# Editing an antibody Fv against the Phospholipase_D-nuclease N-terminal domain

The target is the Phospholipase_D-nuclease N-terminal domain from Propionibacteriales.

Target sequence: MSSSRRPALVVPALVGHTVVTALVWRDLAHRPDARVRGGKNLWRTLSALNTGGALAYLLVGRRR

Starting heavy (HC) and light (LC) chains, each numbered sequentially: VH: QVQLQQPGAELVKPGASVKLSCKASGYTFTNSIMHWVKQRPGRGLEWIGRIIPFNDQIAYNEKFKSKATLQVDKPSSTAYMQLSSLTSEDSAVYYCARSSFFFFDGGDYWGQGTTLTVSS VL: QAVVTQESALTTSPGETVTLTCRSSTGADGDPVFANWVQEKPDHLFTGLIGGLGIRVPGVPARFSGSLIGDKAALTITGGQTEDEAIYFCALLYNTLNVFGGGTKLTVL

Predicted starting complex, target first:
Amino acid sequence: MSSSRRPALVVPALVGHTVVTALVWRDLAHRPDARVRGGKNLWRTLSALNTGGALAYLLVGRRR
Amino acid sequence: QVQLQQPGAELVKPGASVKLSCKASGYTFTNSIMHWVKQRPGRGLEWIGRIIPFNDQIAYNEKFKSKATLQVDKPSSTAYMQLSSLTSEDSAVYYCARSSFFFFDGGDYWGQGTTLTVSS
Amino acid sequence: QAVVTQESALTTSPGETVTLTCRSSTGADGDPVFANWVQEKPDHLFTGLIGGLGIRVPGVPARFSGSLIGDKAALTITGGQTEDEAIYFCALLYNTLNVFGGGTKLTVL
Repeated sequence: MSSSRRPALVVPALVGHTVVTALVWRDLAHRPDARVRGGKNLWRTLSALNTGGALAYLLVGRRR
Repeated sequence: QVQLQQPGAELVKPGASVKLSCKASGYTFTNSIMHWVKQRPGRGLEWIGRIIPFNDQIAYNEKFKSKATLQVDKPSSTAYMQLSSLTSEDSAVYYCARSSFFFFDGGDYWGQGTTLTVSS
Repeated sequence: QAVVTQESALTTSPGETVTLTCRSSTGADGDPVFANWVQEKPDHLFTGLIGGLGIRVPGVPARFSGSLIGDKAALTITGGQTEDEAIYFCALLYNTLNVFGGGTKLTVL
């Protein structure tokens, strides 16, 4: 009997992270420096590291 | 458990340089931000700068840009701050403070501080 | 240079609710939405309390909450305790520059 593993969750998670990161990087490319909290390179780095960083950008990284 | 270990004290002569260390444990060192903060007696806190260990990206407070140099050693999970051309104005307690993605301004976990004394 | 203003001292009693505020003296340049709050206890024991959007650091008691009041960041201690006697610093972000306020000494009598 095949054992229960979690490989089926790795691919959707990687795709989801990549999509959110791409959206963050697109927003950073179009947003003025003054309307990004902490600087753009901060958020490029954090969002690429993991989905938490990408979500943090959307929640707290943008300035109106 | 997140811990930031700093030496308790450093005694140095004016004009010299010192390299303060901050050894991190209990989290993924490259998945966060390391800040450095200065505190003098009876005075508030001054933010010196921060470094992102993942890619060595640094931001400095302009006041400290010619005084402080931030570095990390990823294999040892250790952050360093070098202070140059020391004067009595540099005598203070220096803290490292970690921040995660939601806390990057003020630090969610702090070291115990290194007391730097610059004396003849 | 950016200046962050906090009350220098406040006094409260056990069980009372107290609110500490934090504002930029330069107005629109400082952003209270991402204010961070840290607690200093003797001897130089610093503990992060509240991060951006009022998010509590894990392990921080629920009586501590972060919010906005107008253009100010606020730290509210609901039902304060004697152990909450400490100095509270806020930090505001000015682009890439973090600036700490002067700190509020909270006395619990």

All structures and outcomes here are computed predictions, and none has been tested in the laboratory.

## LC V33Y

Predicted affinity is essentially unchanged by LC V33Y. The valine in CDR-L1 only grazes target Arg37, and the larger tyrosine does no more. The starting sequence remains the working design.

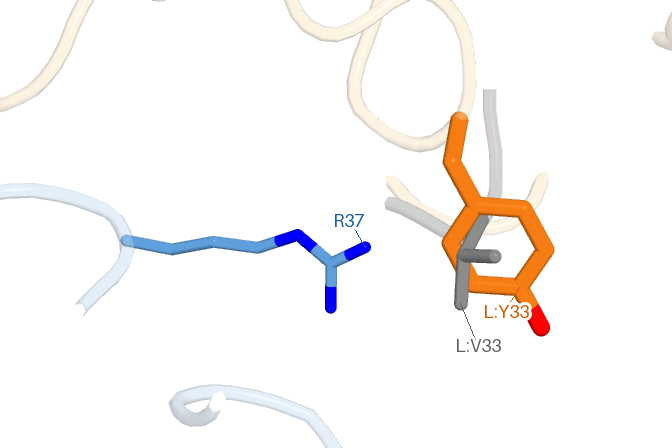
LC V33Y beside target Arg37, with the old side chain in gray, the new one in orange and target residues in blue. Dashes in these pictures mark polar contacts in a single prediction; only those that persist from model to model count as bonds in the text.

## HC S99A

HC S99A brings a predicted gain and enters the working design. Neither serine nor alanine at this CDR-H3 position keeps contact with the target, but the surroundings shift. HC Ile52 reaches target Leu46, HC Phe101 target Leu49, and HC Phe104 target Arg37, while some packing is lost, including HC Phe54 against target Thr45. Removing the hydroxyl may let the loop settle differently.

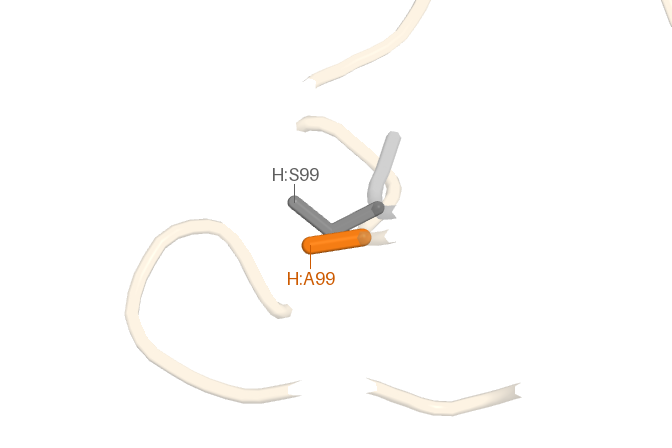
HC S99A, with no target residue near enough to be drawn.

## LC D31W

With LC D31W, predicted affinity falls sharply. The aspartate in CDR-L1 forms salt bridges with target Arg37 and Arg63, whereas the tryptophan mutant cannot be placed reliably on the target. A bulky, neutral ring cannot replace that charge pairing, a likely reason for the loss. The edit is dropped.

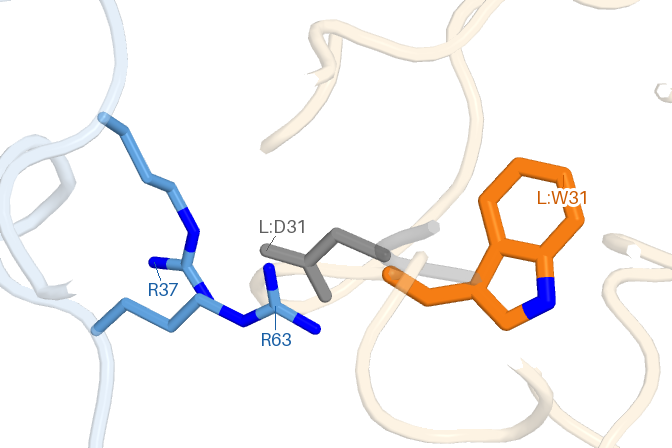
LC D31W near target Arg37 and Arg63, with the mutant laid onto the earlier pose.

## LC D31I

The LC D31I mutant is a far poorer predicted binder and is discarded. It too has no dependable binding geometry. Isoleucine is much smaller than tryptophan, so the shared problem is probably the missing negative charge between the target's arginines.

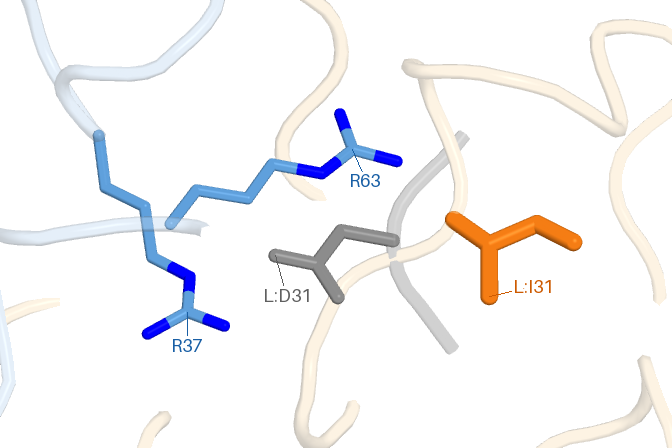
LC D31I near target Arg37 and Arg63, with the mutant laid onto the earlier pose.

## LC D31E

LC D31E gives a predicted loss, though a milder one. Glutamate keeps the salt bridge to target Arg37 and hydrogen-bonds to the backbone of target Arg64, but touches target Arg63 without pairing with its charge. HC contacts with target Leu42, Thr45 and Leu46 also slip. Reach seems to matter as well as charge, and the shorter aspartate stays.

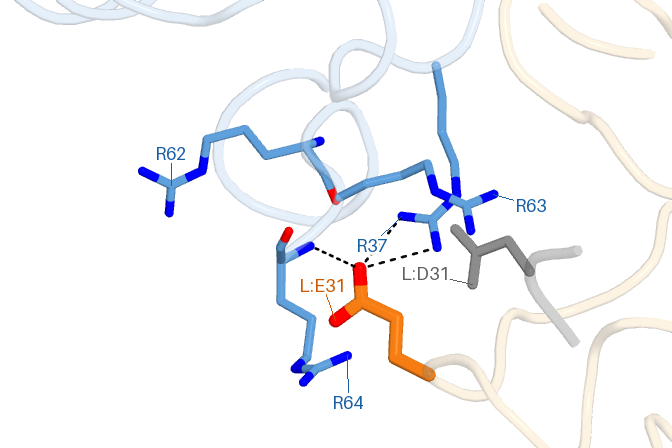
LC D31E with target Arg37, Arg62, Arg63 and Arg64, the old binder laid onto the new pose.

## HC N55L

A large predicted loss follows HC N55L. The asparagine in CDR-H2 rests against target Thr45 and hydrogen-bonds to it, while the leucine mutant yields no trustworthy complex. Leucine is similar in size but has no polar side-chain atoms, which suggests that the hydrogen bond matters. Asparagine is retained.

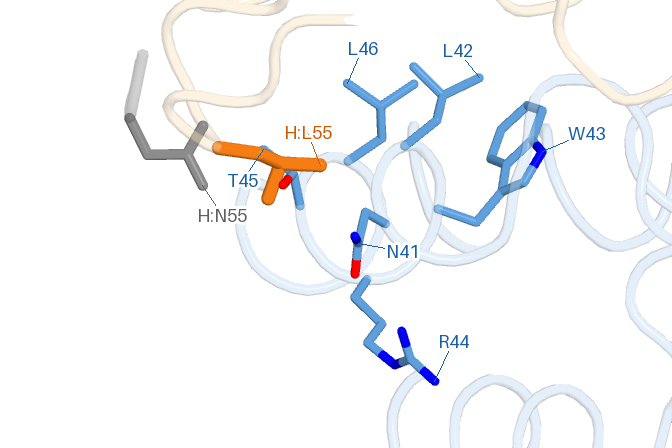
HC N55L beside target residues Asn41 to Leu46, with the mutant laid onto the earlier pose.

## HC I52W

Predicted affinity falls with HC I52W, so it is not kept. Isoleucine in CDR-H2 lies against target Leu42, Thr45 and Leu46, and tryptophan trades Leu42 for Leu49. Some neighbors gain contacts, but HC Asn55 loses its hydrogen bond to target Thr45. The large ring may crowd the loop's fit against the helix.

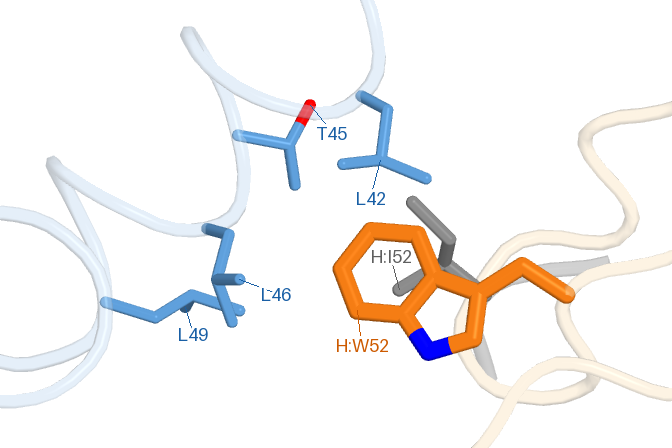
HC I52W with target Leu42, Thr45, Leu46 and Leu49.

## LC L53G

LC L53G makes a better predicted binder and is carried forward. Leucine in CDR-L2 leans on target Val60, whereas glycine only brushes Val60 and Arg37. Elsewhere, HC Asp105 gains a salt bridge to target Arg37 and HC Phe102 meets target Leu55, although LC Asp31 lets go of target Arg63. Removing the side chain plausibly gives CDR-H3 room to engage.

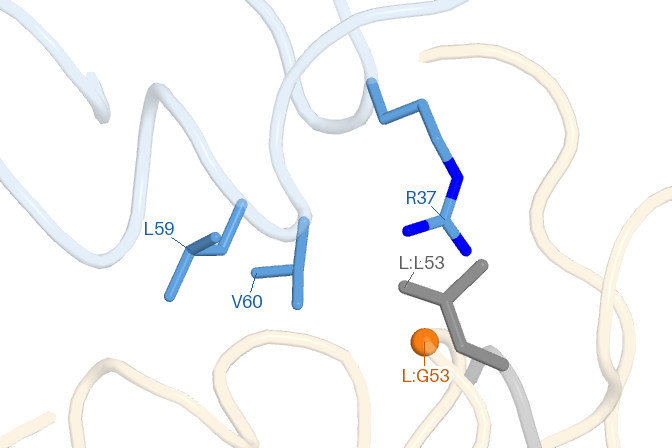
LC L53G with target Arg37, Leu59 and Val60.

## HC I52V

Predicted affinity rises with HC I52V, which joins the working design. Valine, one carbon smaller, only skims target Leu42, Thr45 and Leu46, and HC Ile33 loses contact with Leu46. In exchange, HC Gln57 hydrogen-bonds to target Thr45 and the backbone of target Asn41. Together with the tryptophan result, this suggests that less bulk here helps nearby polar groups reach the helix.

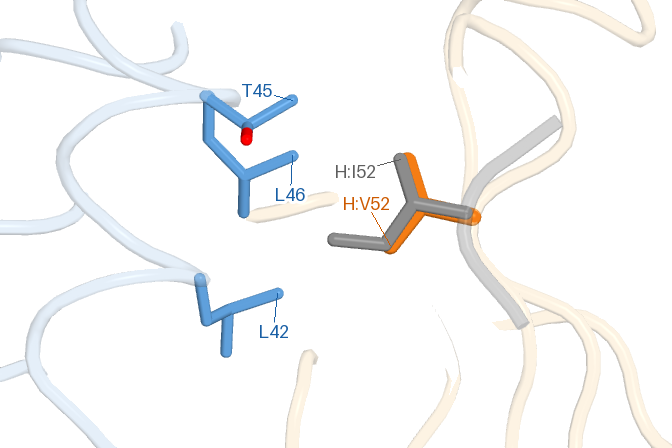
HC I52V with target Leu42, Thr45 and Leu46.

## HC F102G

HC F102G causes a large predicted loss and is rejected. The CDR-H3 phenylalanine covers target Leu55, Ala56 and Leu59, while glycine makes only glancing contacts. HC Phe101 also leaves target Leu46, and HC Asn31 loses its hydrogen bond to target Asn50. The edit probably both uncovers a hydrophobic patch and loosens the loop.

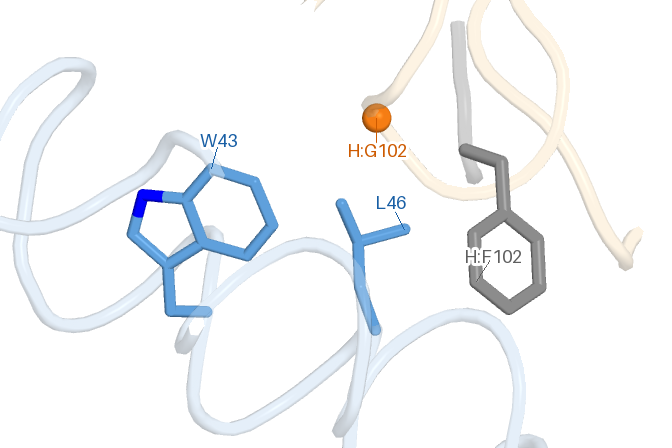
HC F102G with target Trp43 and Leu46, the old binder laid onto the new pose.

## HC F54L

The HC F54L mutant is a poorer predicted binder, leaving the working design as it is. Both side chains touch target Leu49 from CDR-H2. However, HC Phe101 shifts from Leu49 to target Asn50, and HC Arg50 leaves target Leu42. The cost may lie in these neighboring changes.

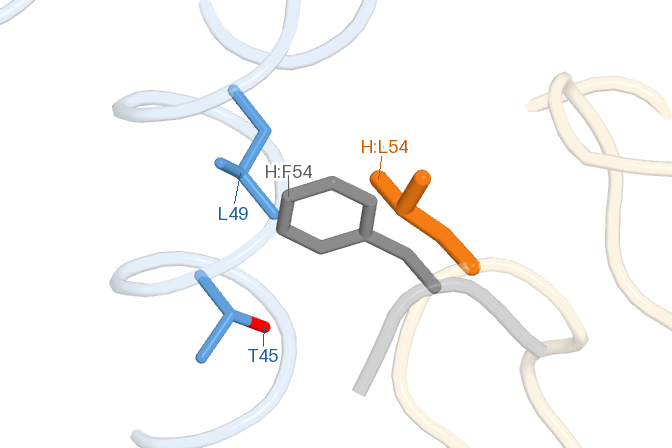
HC F54L with target Thr45 and Leu49.

## HC F54E

HC F54E also lowers predicted affinity and is set aside. Glutamate touches target Thr45 as well as Leu49, but forms no salt bridge to offset placing a charge against a leucine. HC Phe101 again loses Leu49, and HC Phe102 loses target Leu55. Disturbed hydrophobic packing could explain both mutants at this position.

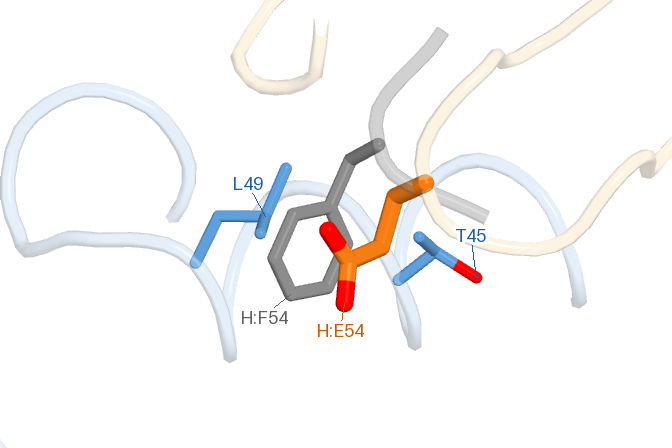
HC F54E with target Thr45 and Leu49.

## HC F54I, LC G30A and LC V33Q

Together, HC F54I, LC G30A and LC V33Q give a predicted gain, and all three enter the working design. HC Ile54 keeps the contact with target Leu49. In CDR-L1, Ala30 lightly touches target Arg63, which glycine did not, while Gln33 gives up the contact that valine by now makes with it. The backbone of LC Ala28 gains a hydrogen bond to Arg63, and LC Phe34 meets target Val60. No edit is tested alone, so none can take the credit.

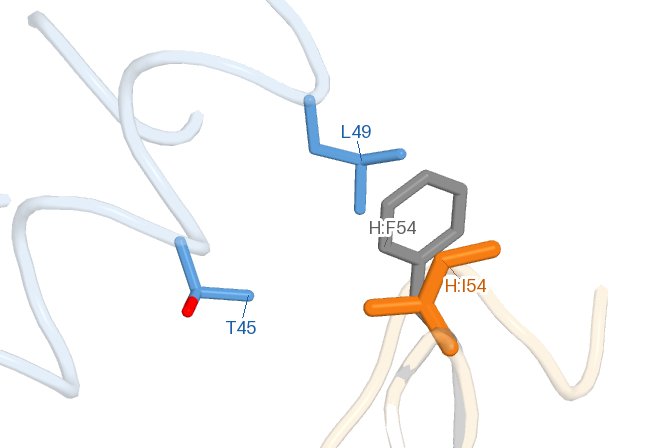
HC F54I with target Thr45 and Leu49.

## LC P32G

LC P32G leaves predicted affinity about level and is not adopted. Neither residue holds a contact with the target from this CDR-L1 position. The backbone of LC Gly52 gains a hydrogen bond to target Arg37, while LC Phe34 loses target Arg37 and Val60, and LC Thr96 loses target Gly38. These changes may roughly cancel.

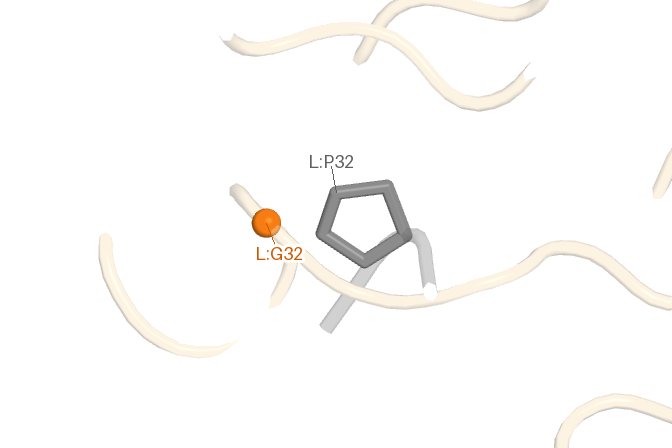
LC P32G, with the old binder laid onto the new pose and no target residue near enough to be drawn.

## LC F34M

The result of LC F34M is a predicted loss, so phenylalanine stays. Its ring in CDR-L1 spans target Arg37 and Val60, whereas methionine reaches only Arg37. HC Arg50 regains target Leu42, apparently without compensating. A flat, rigid ring may fill this space better than a flexible chain.

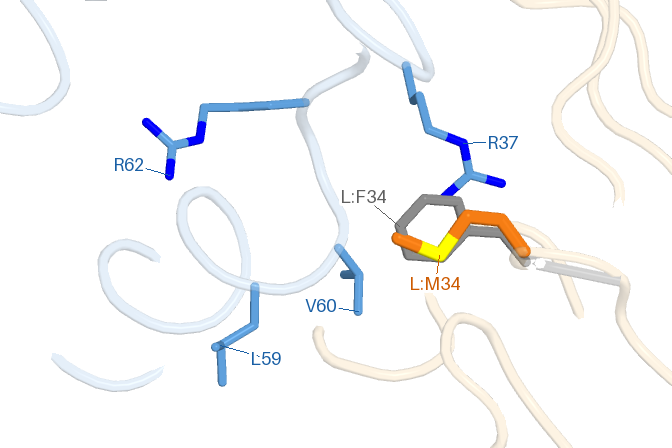
LC F34M with target Arg37, Leu59, Val60 and Arg62.

## The resulting design

The best design carries HC I52V, F54I and S99A with LC G30A, V33Q and L53G. It is a far better predicted binder than the start, and its interface is modelled with confidence.

Final sequences: VH: QVQLQQPGAELVKPGASVKLSCKASGYTFTNSIMHWVKQRPGRGLEWIGRIVPINDQIAYNEKFKSKATLQVDKPSSTAYMQLSSLTSEDSAVYYCARASFFFFDGGDYWGQGTTLTVSS VL: QAVVTQESALTTSPGETVTLTCRSSTGADADPQFANWVQEKPDHLFTGLIGGGGIRVPGVPARFSGSLIGDKAALTITGGQTEDEAIYFCALLYNTLNVFGGGTKLTVL

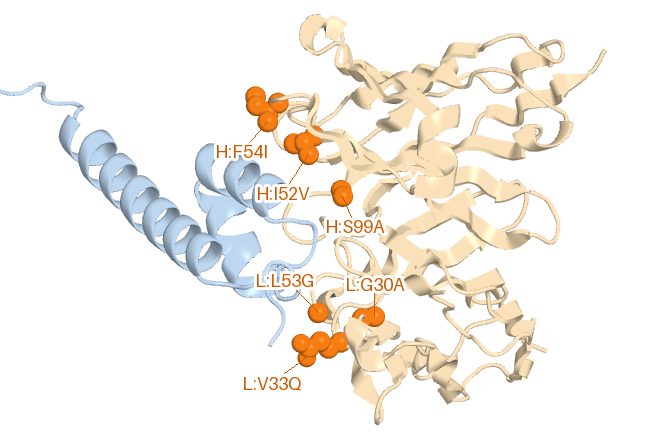
The final complex, with the target in pale blue, the binder in pale orange and the changed side chains as orange spheres.

## What this target wants

Along the target's helices, the predictions favor hydrophobic cover. HC Phe101 meets target Leu46, Leu49 and Gly53, HC Phe102 meets Leu59, HC Phe104 meets Leu42, Trp43 and Val60, and HC Ile54 meets Leu49. Target Thr45 calls for polar partners, supplied by HC Asn55 and Gln57.

At target Arg37, the favored pairing is an acid, HC Asp105, with packing from HC Phe104, LC Phe34 and LC Leu93. HC Arg50 and LC Asn95 hydrogen-bond to the backbone of target Gly38, and the backbone of LC Ala28 holds target Arg63. Aspartate is preferred at LC 31 over every replacement tried, although its salt bridges are not among the final design's main contacts.

The predictions also favor small residues at HC 52, HC 99 and LC 53, apparently because they let neighbors fit. They argue against bulk at HC 52, leucine or glutamate at HC 54, hydrophobic replacements for HC Asn55 or LC Asp31, and removing the rings of HC Phe102 or LC Phe34.